The starting design is a 120-residue nanobody (VHH) modelled against a FeoA family protein from Sediminispirochaeta. All structures and binding effects described here are predicted by computation, not measured in a laboratory.

Target sequence: MGQLKEFRAGDNGTVIGFAPGSAQWKSRLLAMGMTVGTAFQVERVAPLGDPVEIMVRGSRITLRKGEAEALLVERRVS

Starting nanobody: QVQLQESGGGLVQPGGSLRLSCAASGLISDIYIMSWYRQAPGKERELVATTYSNEDFTQYADSVKGRFTISRDNAKNTVSLQMNSLKPEDTAVYYCNLIEFVGGRYYRYWGQGTQVTVSS

Here is the predicted structure of the unmutated complex.
């Protein structure tokens, strides 16, 4: 459905899965609490789309290109 | 054209068990994610459980951990959800969801849903 790079500041989303072949990124994302079903809000997208800052459960998380590409997401209308 | 066929919903008393099943047809890839979501009246749809076809990775919502078990049969492209110790708050329409990875892209499919009602 959507990729995180298509989001803008203020957009809300939900994690729906992880890309295949992304085992390294998946482990890191899970350790940061980015599990399937996790709600997030985009706070900032750098001019080139890397990094992306998101809010998850009140904590700010910075995602680099590889991490952002490993997340499968969908927009959530709030 | 992926099609998802769900079964197993019904009416059950608190503390009871149900087993949901979802069979996928029309897949052209062996790399996919199968999940169960649920939506209770007046609430947003939420993830219940998810599992991958190509690796041993399974995840549950906190509210169902220890009570629900997702399992898969890759030969039949079928996922099941064993639901034990059911509570009234588990009452919802349960939807099967599949994400198929084809040619560097992914495609998402939904079933029609099966009702689970937990009531005395």
């Amino acid at each position: 459905m959507g990729q995180l790079k298509e989001f803008r500041a203020g957009d809300n989303g939900t994690v729906i899965g992880f890309a295949p072949g992304s085992a390294q990124w998946k482990s890191r994302l899970l350790a940061m609490g980015m599990t399937v079903g996790t709600a997030f809000q985009v706070e900032r997208v750098a001019p080139l789309g890397d990094p992306v800052e998101i809010m998850v459960r009140g904590s700010r998380i910075t995602l680099r290109k590889g991490e952002a590409e490993a997340l499968l997401v969908e927009r959530r209308v709030s | 054209q992926v099609q998802l066929q769900e079964s197993g919903g019904g009416l059950v008393q608190p503390g009871g068990s149900l087993r949901l099943s979802c069979a996928a047809s029309g897949l052209i890839s062996d790399i996919y994610i199968m999940s169960w979501y649920r939506q209770a009246p007046g609430k947003e749809r939420e993830l219940v459980a998810t599992t991958y076809s190509n690796e041993d990775f399974t995840q549950y919502a906190d509210s169902v951990k220890g009570r629900f078990t997702i399992s898969r049969d890759n030969a039949k492209n079928t996922v099941s959800l064993q639901m034990n110790s059911l509570k009234p708050e588990d009452t919802a329409v349960y939807y099967c969801n599949l994400i198929e990875f084809v040619g560097g892209r992914y495609y998402r499919y939904w079933g029609q849903g099966t009702q689970v009602t937990v009531s005395s």

Numbering is sequential along each chain and follows no antibody scheme. In CDR2, Y52 hydrogen-bonds to the backbone of target F18, E55 forms a salt bridge with target K26, and F57 lies against target F18 and L30. Q59 and framework L47 meet target V36, while I31 in CDR1 touches target P20. In CDR3, I99, F101 and Y106 together cover target M1, I16, P20 and L72, and R108 pairs with target E74. Each variant is compared with its parent, the best design up to that point.

## Variant 1

On the predictions, I99W+F101W is a loss for binding. In the parent, I99 rests on target I16 and F101 on target P20 and L72. The variant cannot be placed reliably. Enlarging both CDR3 side chains may crowd this patch, but neither mutation can be blamed alone.

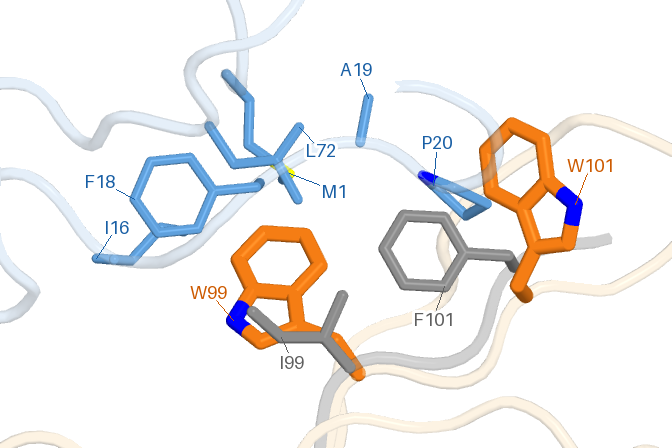
I99W+F101W near target I16, P20 and L72, with old side chains in gray, new ones in orange and target residues in blue. These views use one predicted model apiece and draw its polar contacts as dashes; the description keeps to bonds found in a majority of the models.

## Variant 2

Scored against the target, N54G+Y106F shows a loss in predicted affinity. N54 in CDR2 only grazes target P20, and Y106 lies against target M1 and L72. Removing the asparagine side chain and the tyrosine hydroxyl leaves the binding mode uncertain, for reasons these contacts do not reveal.

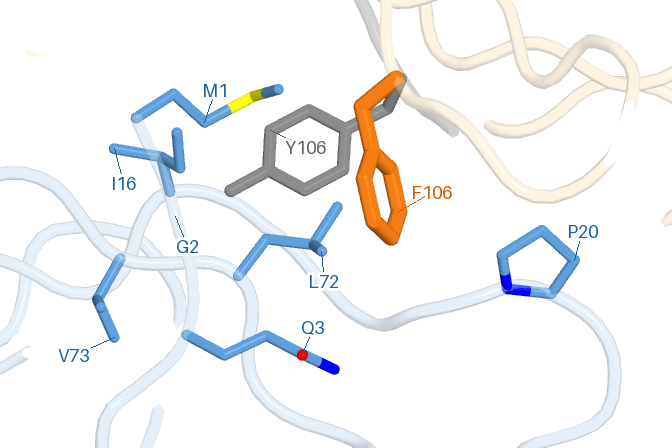
Y106F near target M1 and L72.

## Variant 3

Following N54F+E55Y, the nanobody is predicted to bind much more strongly, and this variant becomes the parent. F54 covers target A19 and P20, which asparagine hardly reached. Y55 gives up the salt bridge to target K26 but lies against target F18 and A23 and hydrogen-bonds to the backbone of target A19, G21, S22 and A23. This loop and the adjoining helix appear to suit rings combined with a polar group that can satisfy exposed backbone.

The pose also shifts. L47 gains target I16 and Y52 settles against target F18, while I99 and R108 leave target I16 and Y106 leaves target L72.

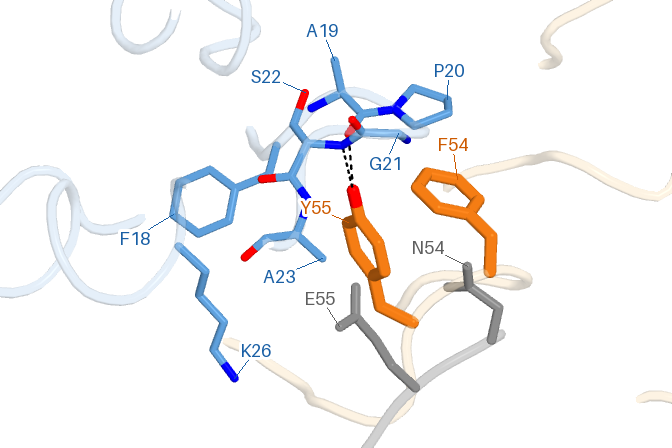
N54F+E55Y beside the target segment from F18 to A23 and target K26.

## Variant 4

Y52H+F54H seems to diminish predicted affinity sharply, and no dependable pose emerges. In the parent, Y52 engages target F18 by both packing and a backbone hydrogen bond, and F54 covers target A19 and P20. Smaller, more polar histidines are probably poor substitutes on this largely nonpolar surface.

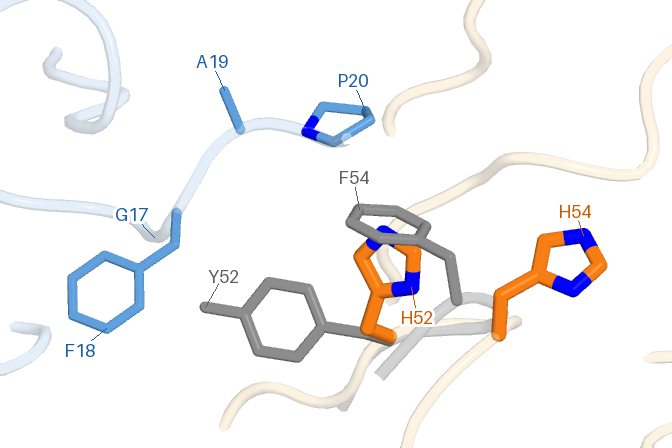
Y52H+F54H, overlaid on the parent's pose, near target F18, A19 and P20.

## Variant 5

For F54G+R108Y, modelled binding falls far below the parent's. Glycine removes the ring covering target A19 and P20, and tyrosine cannot replace the charge that pairs R108 with target E74. Either loss could explain why the model finds no settled placement.

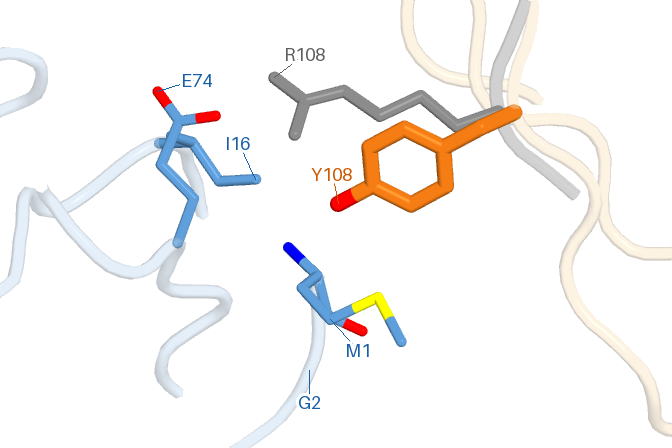
R108Y, overlaid on the parent's pose, near target E74.

## Variant 6

F54W+Y106V counts as a loss for predicted binding. W54 keeps target P20 but loses A19. V106 still touches target M1, but loses the tyrosine's hydrogen bond to that residue's backbone and its contact with target G2. F57 gains target L30, while Y55 loses its hydrogen bonds to target A19, G21 and S22. The larger ring at 54 may disturb its neighbour, although the effects of the two mutations cannot be separated.

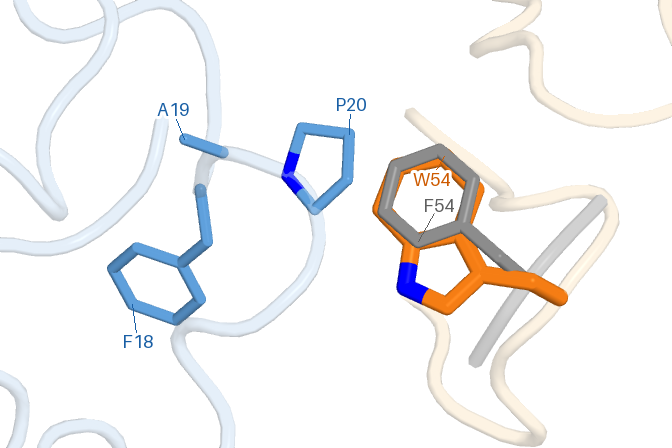
F54W near target F18, A19 and P20.

## Variant 7

Against the target, F101D+Y106F gives a large loss in predicted affinity, with no trustworthy pose. Aspartate puts a charge where F101 meets the nonpolar ring of target P20. Phenylalanine at 106 lacks the hydroxyl that probably bonds to the backbone of target M1.

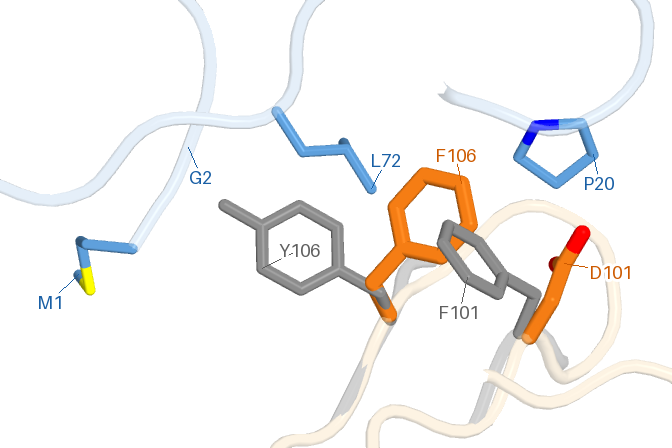
F101D+Y106F, overlaid on the parent's pose, near target M1, G2, P20 and L72.

## Variant 8

With Q59I+F101Y, the nanobody is expected to bind far more weakly. In the parent, Q59 touches target V36 and F101 touches target P20. Both replacements look compatible with nonpolar partners, so the contacts do not explain why the variant lacks a well-defined pose.

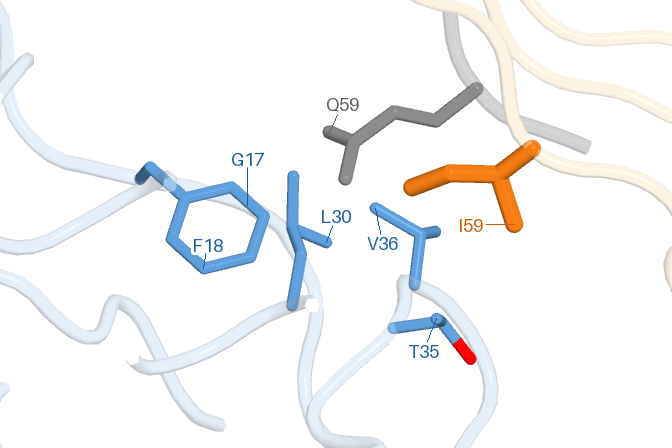
Q59I near target F18, T35 and V36.

## Variant 9

Y52W+Y55L appears to cut predicted affinity severely, leaving the pose unresolved. Tryptophan changes the size and hydrogen-bonding geometry of the residue facing target F18. Leucine has no polar side-chain group to maintain the bonds Y55 makes with the backbone of target A19, G21, S22 and A23.

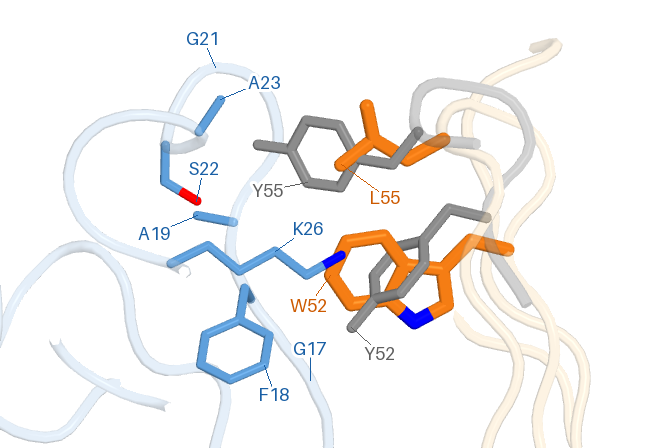
Y52W+Y55L near target F18, A19, G21, S22 and A23.

## Variant 10

The computed binding of Q59I+Y106F is far weaker than the parent's, and its placement is uncertain. The mutations remove polar groups from Q59, beside target V36, and from Y106, which bonds to the backbone of target M1. Each has already appeared in an unfavorable pair, but neither has been tested alone.

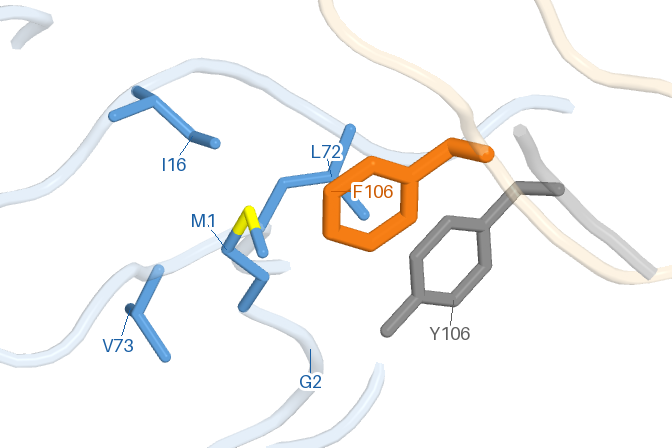
Y106F near target M1, G2 and L72.

## Variant 11

On the predictions, T50V+F101W is a gain for binding, and it becomes the parent. T50 in CDR2 only brushes target I16 and V36, whereas the similarly shaped but nonpolar valine sits against V36. W101 keeps target P20 and extends to target L72. Both mutations plausibly improve hydrophobic contact. Tryptophan can therefore fit at 101, and the loss in variant 1 may reflect I99W or the different parent.

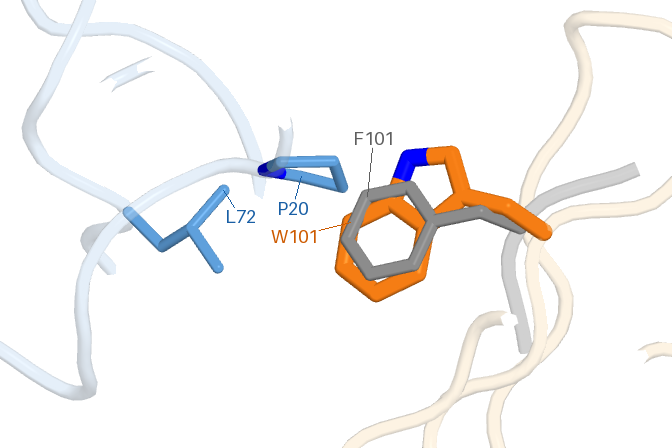
F101W beside target P20 and L72.

## Variant 12

Y55L+Q59F, evaluated against the target, shows a steep loss in predicted affinity and cannot be positioned with confidence. Leucine again removes the tyrosine that bonds to the backbone between target A19 and A23. Phenylalanine adds rigid bulk where Q59 now meets target F18 and V36, which may compound the loss.

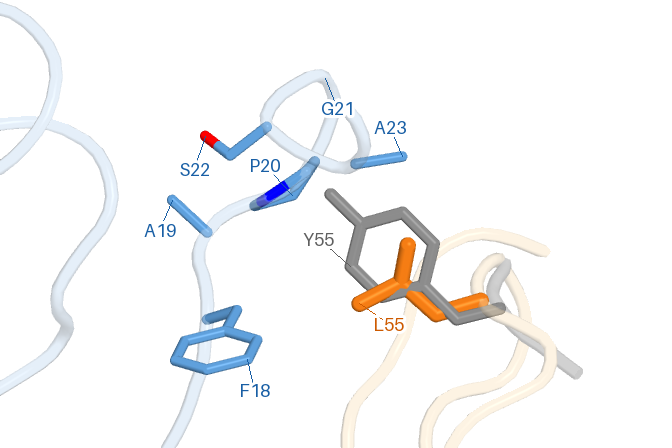
Y55L, overlaid on the parent's pose, near the target segment from F18 to A23.

## Variant 13

After F54L+F57G, the nanobody is predicted to bind much more weakly, and no clear pose remains. CDR2 loses the ring over target A19 and P20 and the ring against target F18 and K26. Leucine may cover the proline less well, while glycine offers no side-chain interaction and could loosen the loop.

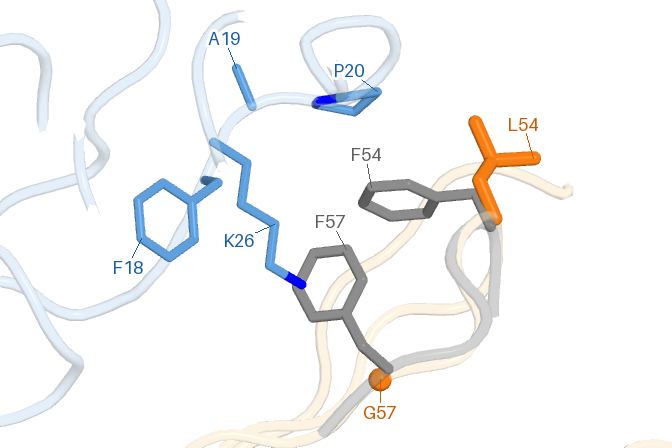
F54L+F57G near target F18, A19, P20 and K26.

## Variant 14

Y52R+Y55L seems to reduce predicted affinity greatly. Both parental tyrosines touch target F18 and hydrogen-bond to target backbone. A flexible, charged arginine and a nonpolar leucine are unlikely to reproduce that arrangement, and the model gives no reliable complex.

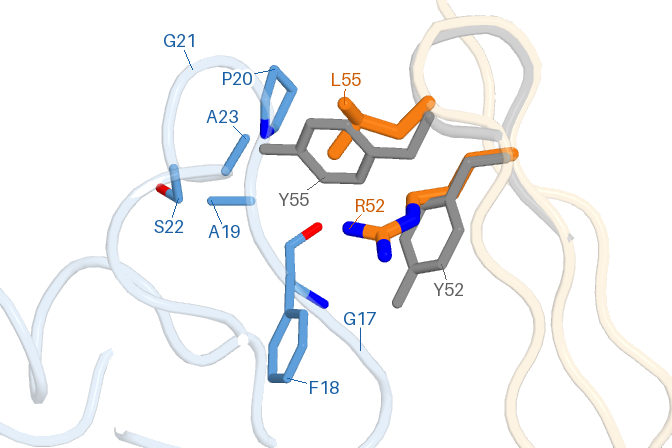
Y52R+Y55L, overlaid on the parent's pose, near the target segment from G17 to A23.

## Variant 15

For Y52V+Q59M, predicted binding is far below that of the parent, with the pose undetermined. Valine is short and has no side-chain group to bond to the backbone of target F18. Methionine replaces the amide of Q59 beside target F18 and V36. Every replacement of Y52 has accompanied a large loss, though always with another mutation.

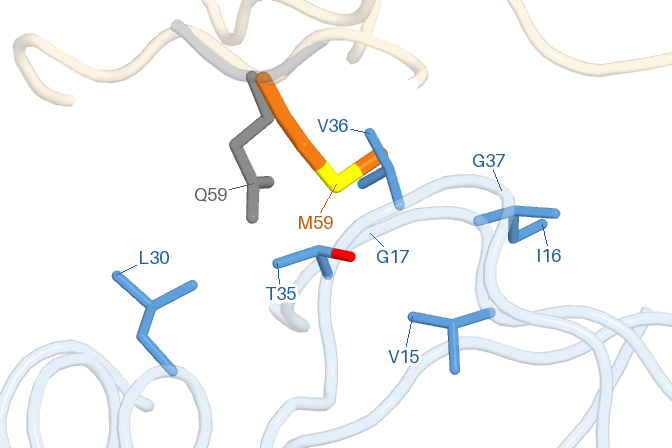
Q59M, overlaid on the parent's pose, near target T35, V36 and G37.

## Variant 16

Y55L+Y106F registers as a loss for predicted binding. L55 touches target F18, A23 and K26 but makes none of the tyrosine's backbone hydrogen bonds. F106 touches target M1, P20 and L72 but no longer bonds to the M1 backbone.

The pose shifts, bringing F57 to target L30, I99 to target L72, and Q59 into a hydrogen bond with the backbone of target V36. L47 loses target I16 and W101 loses target L72. The new contacts apparently do not compensate for those given up.

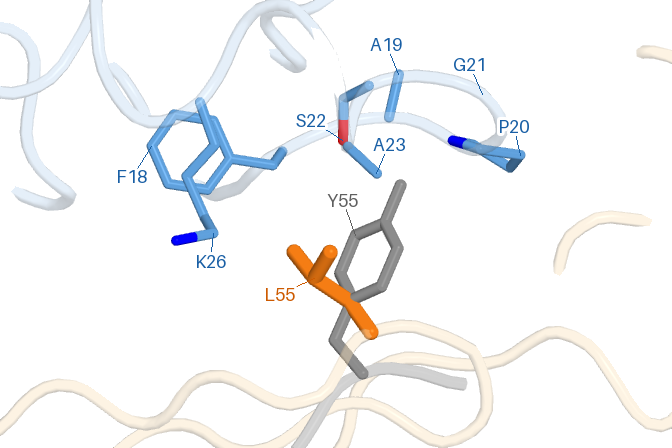
Y55L near target F18, A23 and K26.

## Variant 17

Scored against the target, F57D+V102I shows a gain in predicted affinity and is carried forward. D57 trades the phenylalanine's contacts with target F18 and K26 for a salt bridge to that lysine. Y55 gains contact with target K26 and loses its hydrogen bond to target G21. Position 102 in CDR3 makes no persistent target contact with either side chain, so the charge pair is the likelier cause, although it is not tested alone.

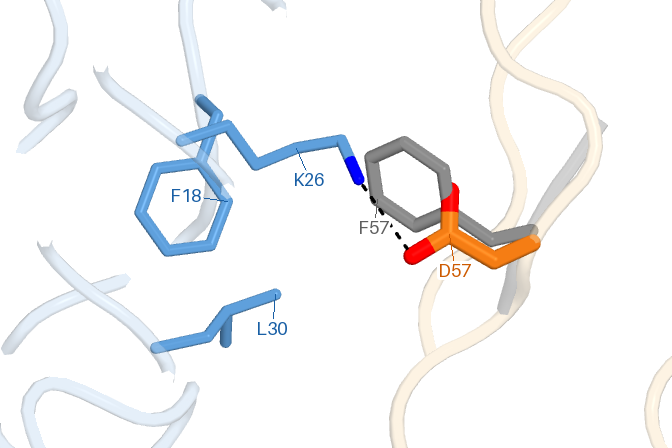
F57D near target F18, K26 and L30.

## The final design and the target's preferences

The best design is variant 17, which carries T50V+N54F+E55Y+F57D+F101W+V102I. It is predicted to bind far better than the starting design, with moderate confidence in the modelled interface.

Final nanobody: QVQLQESGGGLVQPGGSLRLSCAASGLISDIYIMSWYRQAPGKERELVAVTYSFYDDTQYADSVKGRFTISRDNAKNTVSLQMNSLKPEDTAVYYCNLIEWIGGRYYRYWGQGTQVTVSS

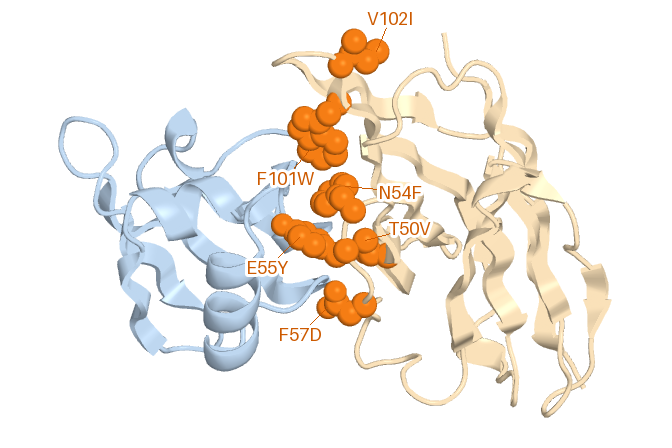
The final complex, with the target in pale blue, the nanobody in pale orange and side chains that differ from the start as orange spheres.

The predictions favor an aromatic CDR2 against the target segment from F18 to A23. Tyrosines at 52 and 55 combine packing with hydrogen bonds to target backbone, and phenylalanine at 54 covers target A19 and P20. Nonpolar contact continues with L47 and V50 at target V36 and with W101 across target P20 and L72, while glutamine is the preferred residue of those tried at 59. Tyrosine at 106 holds the backbone of target M1. Complementary charges complete the site, with D57 facing target K26, and R108 and framework R45 facing target E74.

The predictions disfavor replacing the tyrosines at 52, 55 or 106, exchanging F54 for a smaller or larger residue, putting a hydrophobic side chain at 59, placing an acid at 101 or removing the charge at 108. Because all mutations are tested in pairs, these preferences for single positions remain inferences.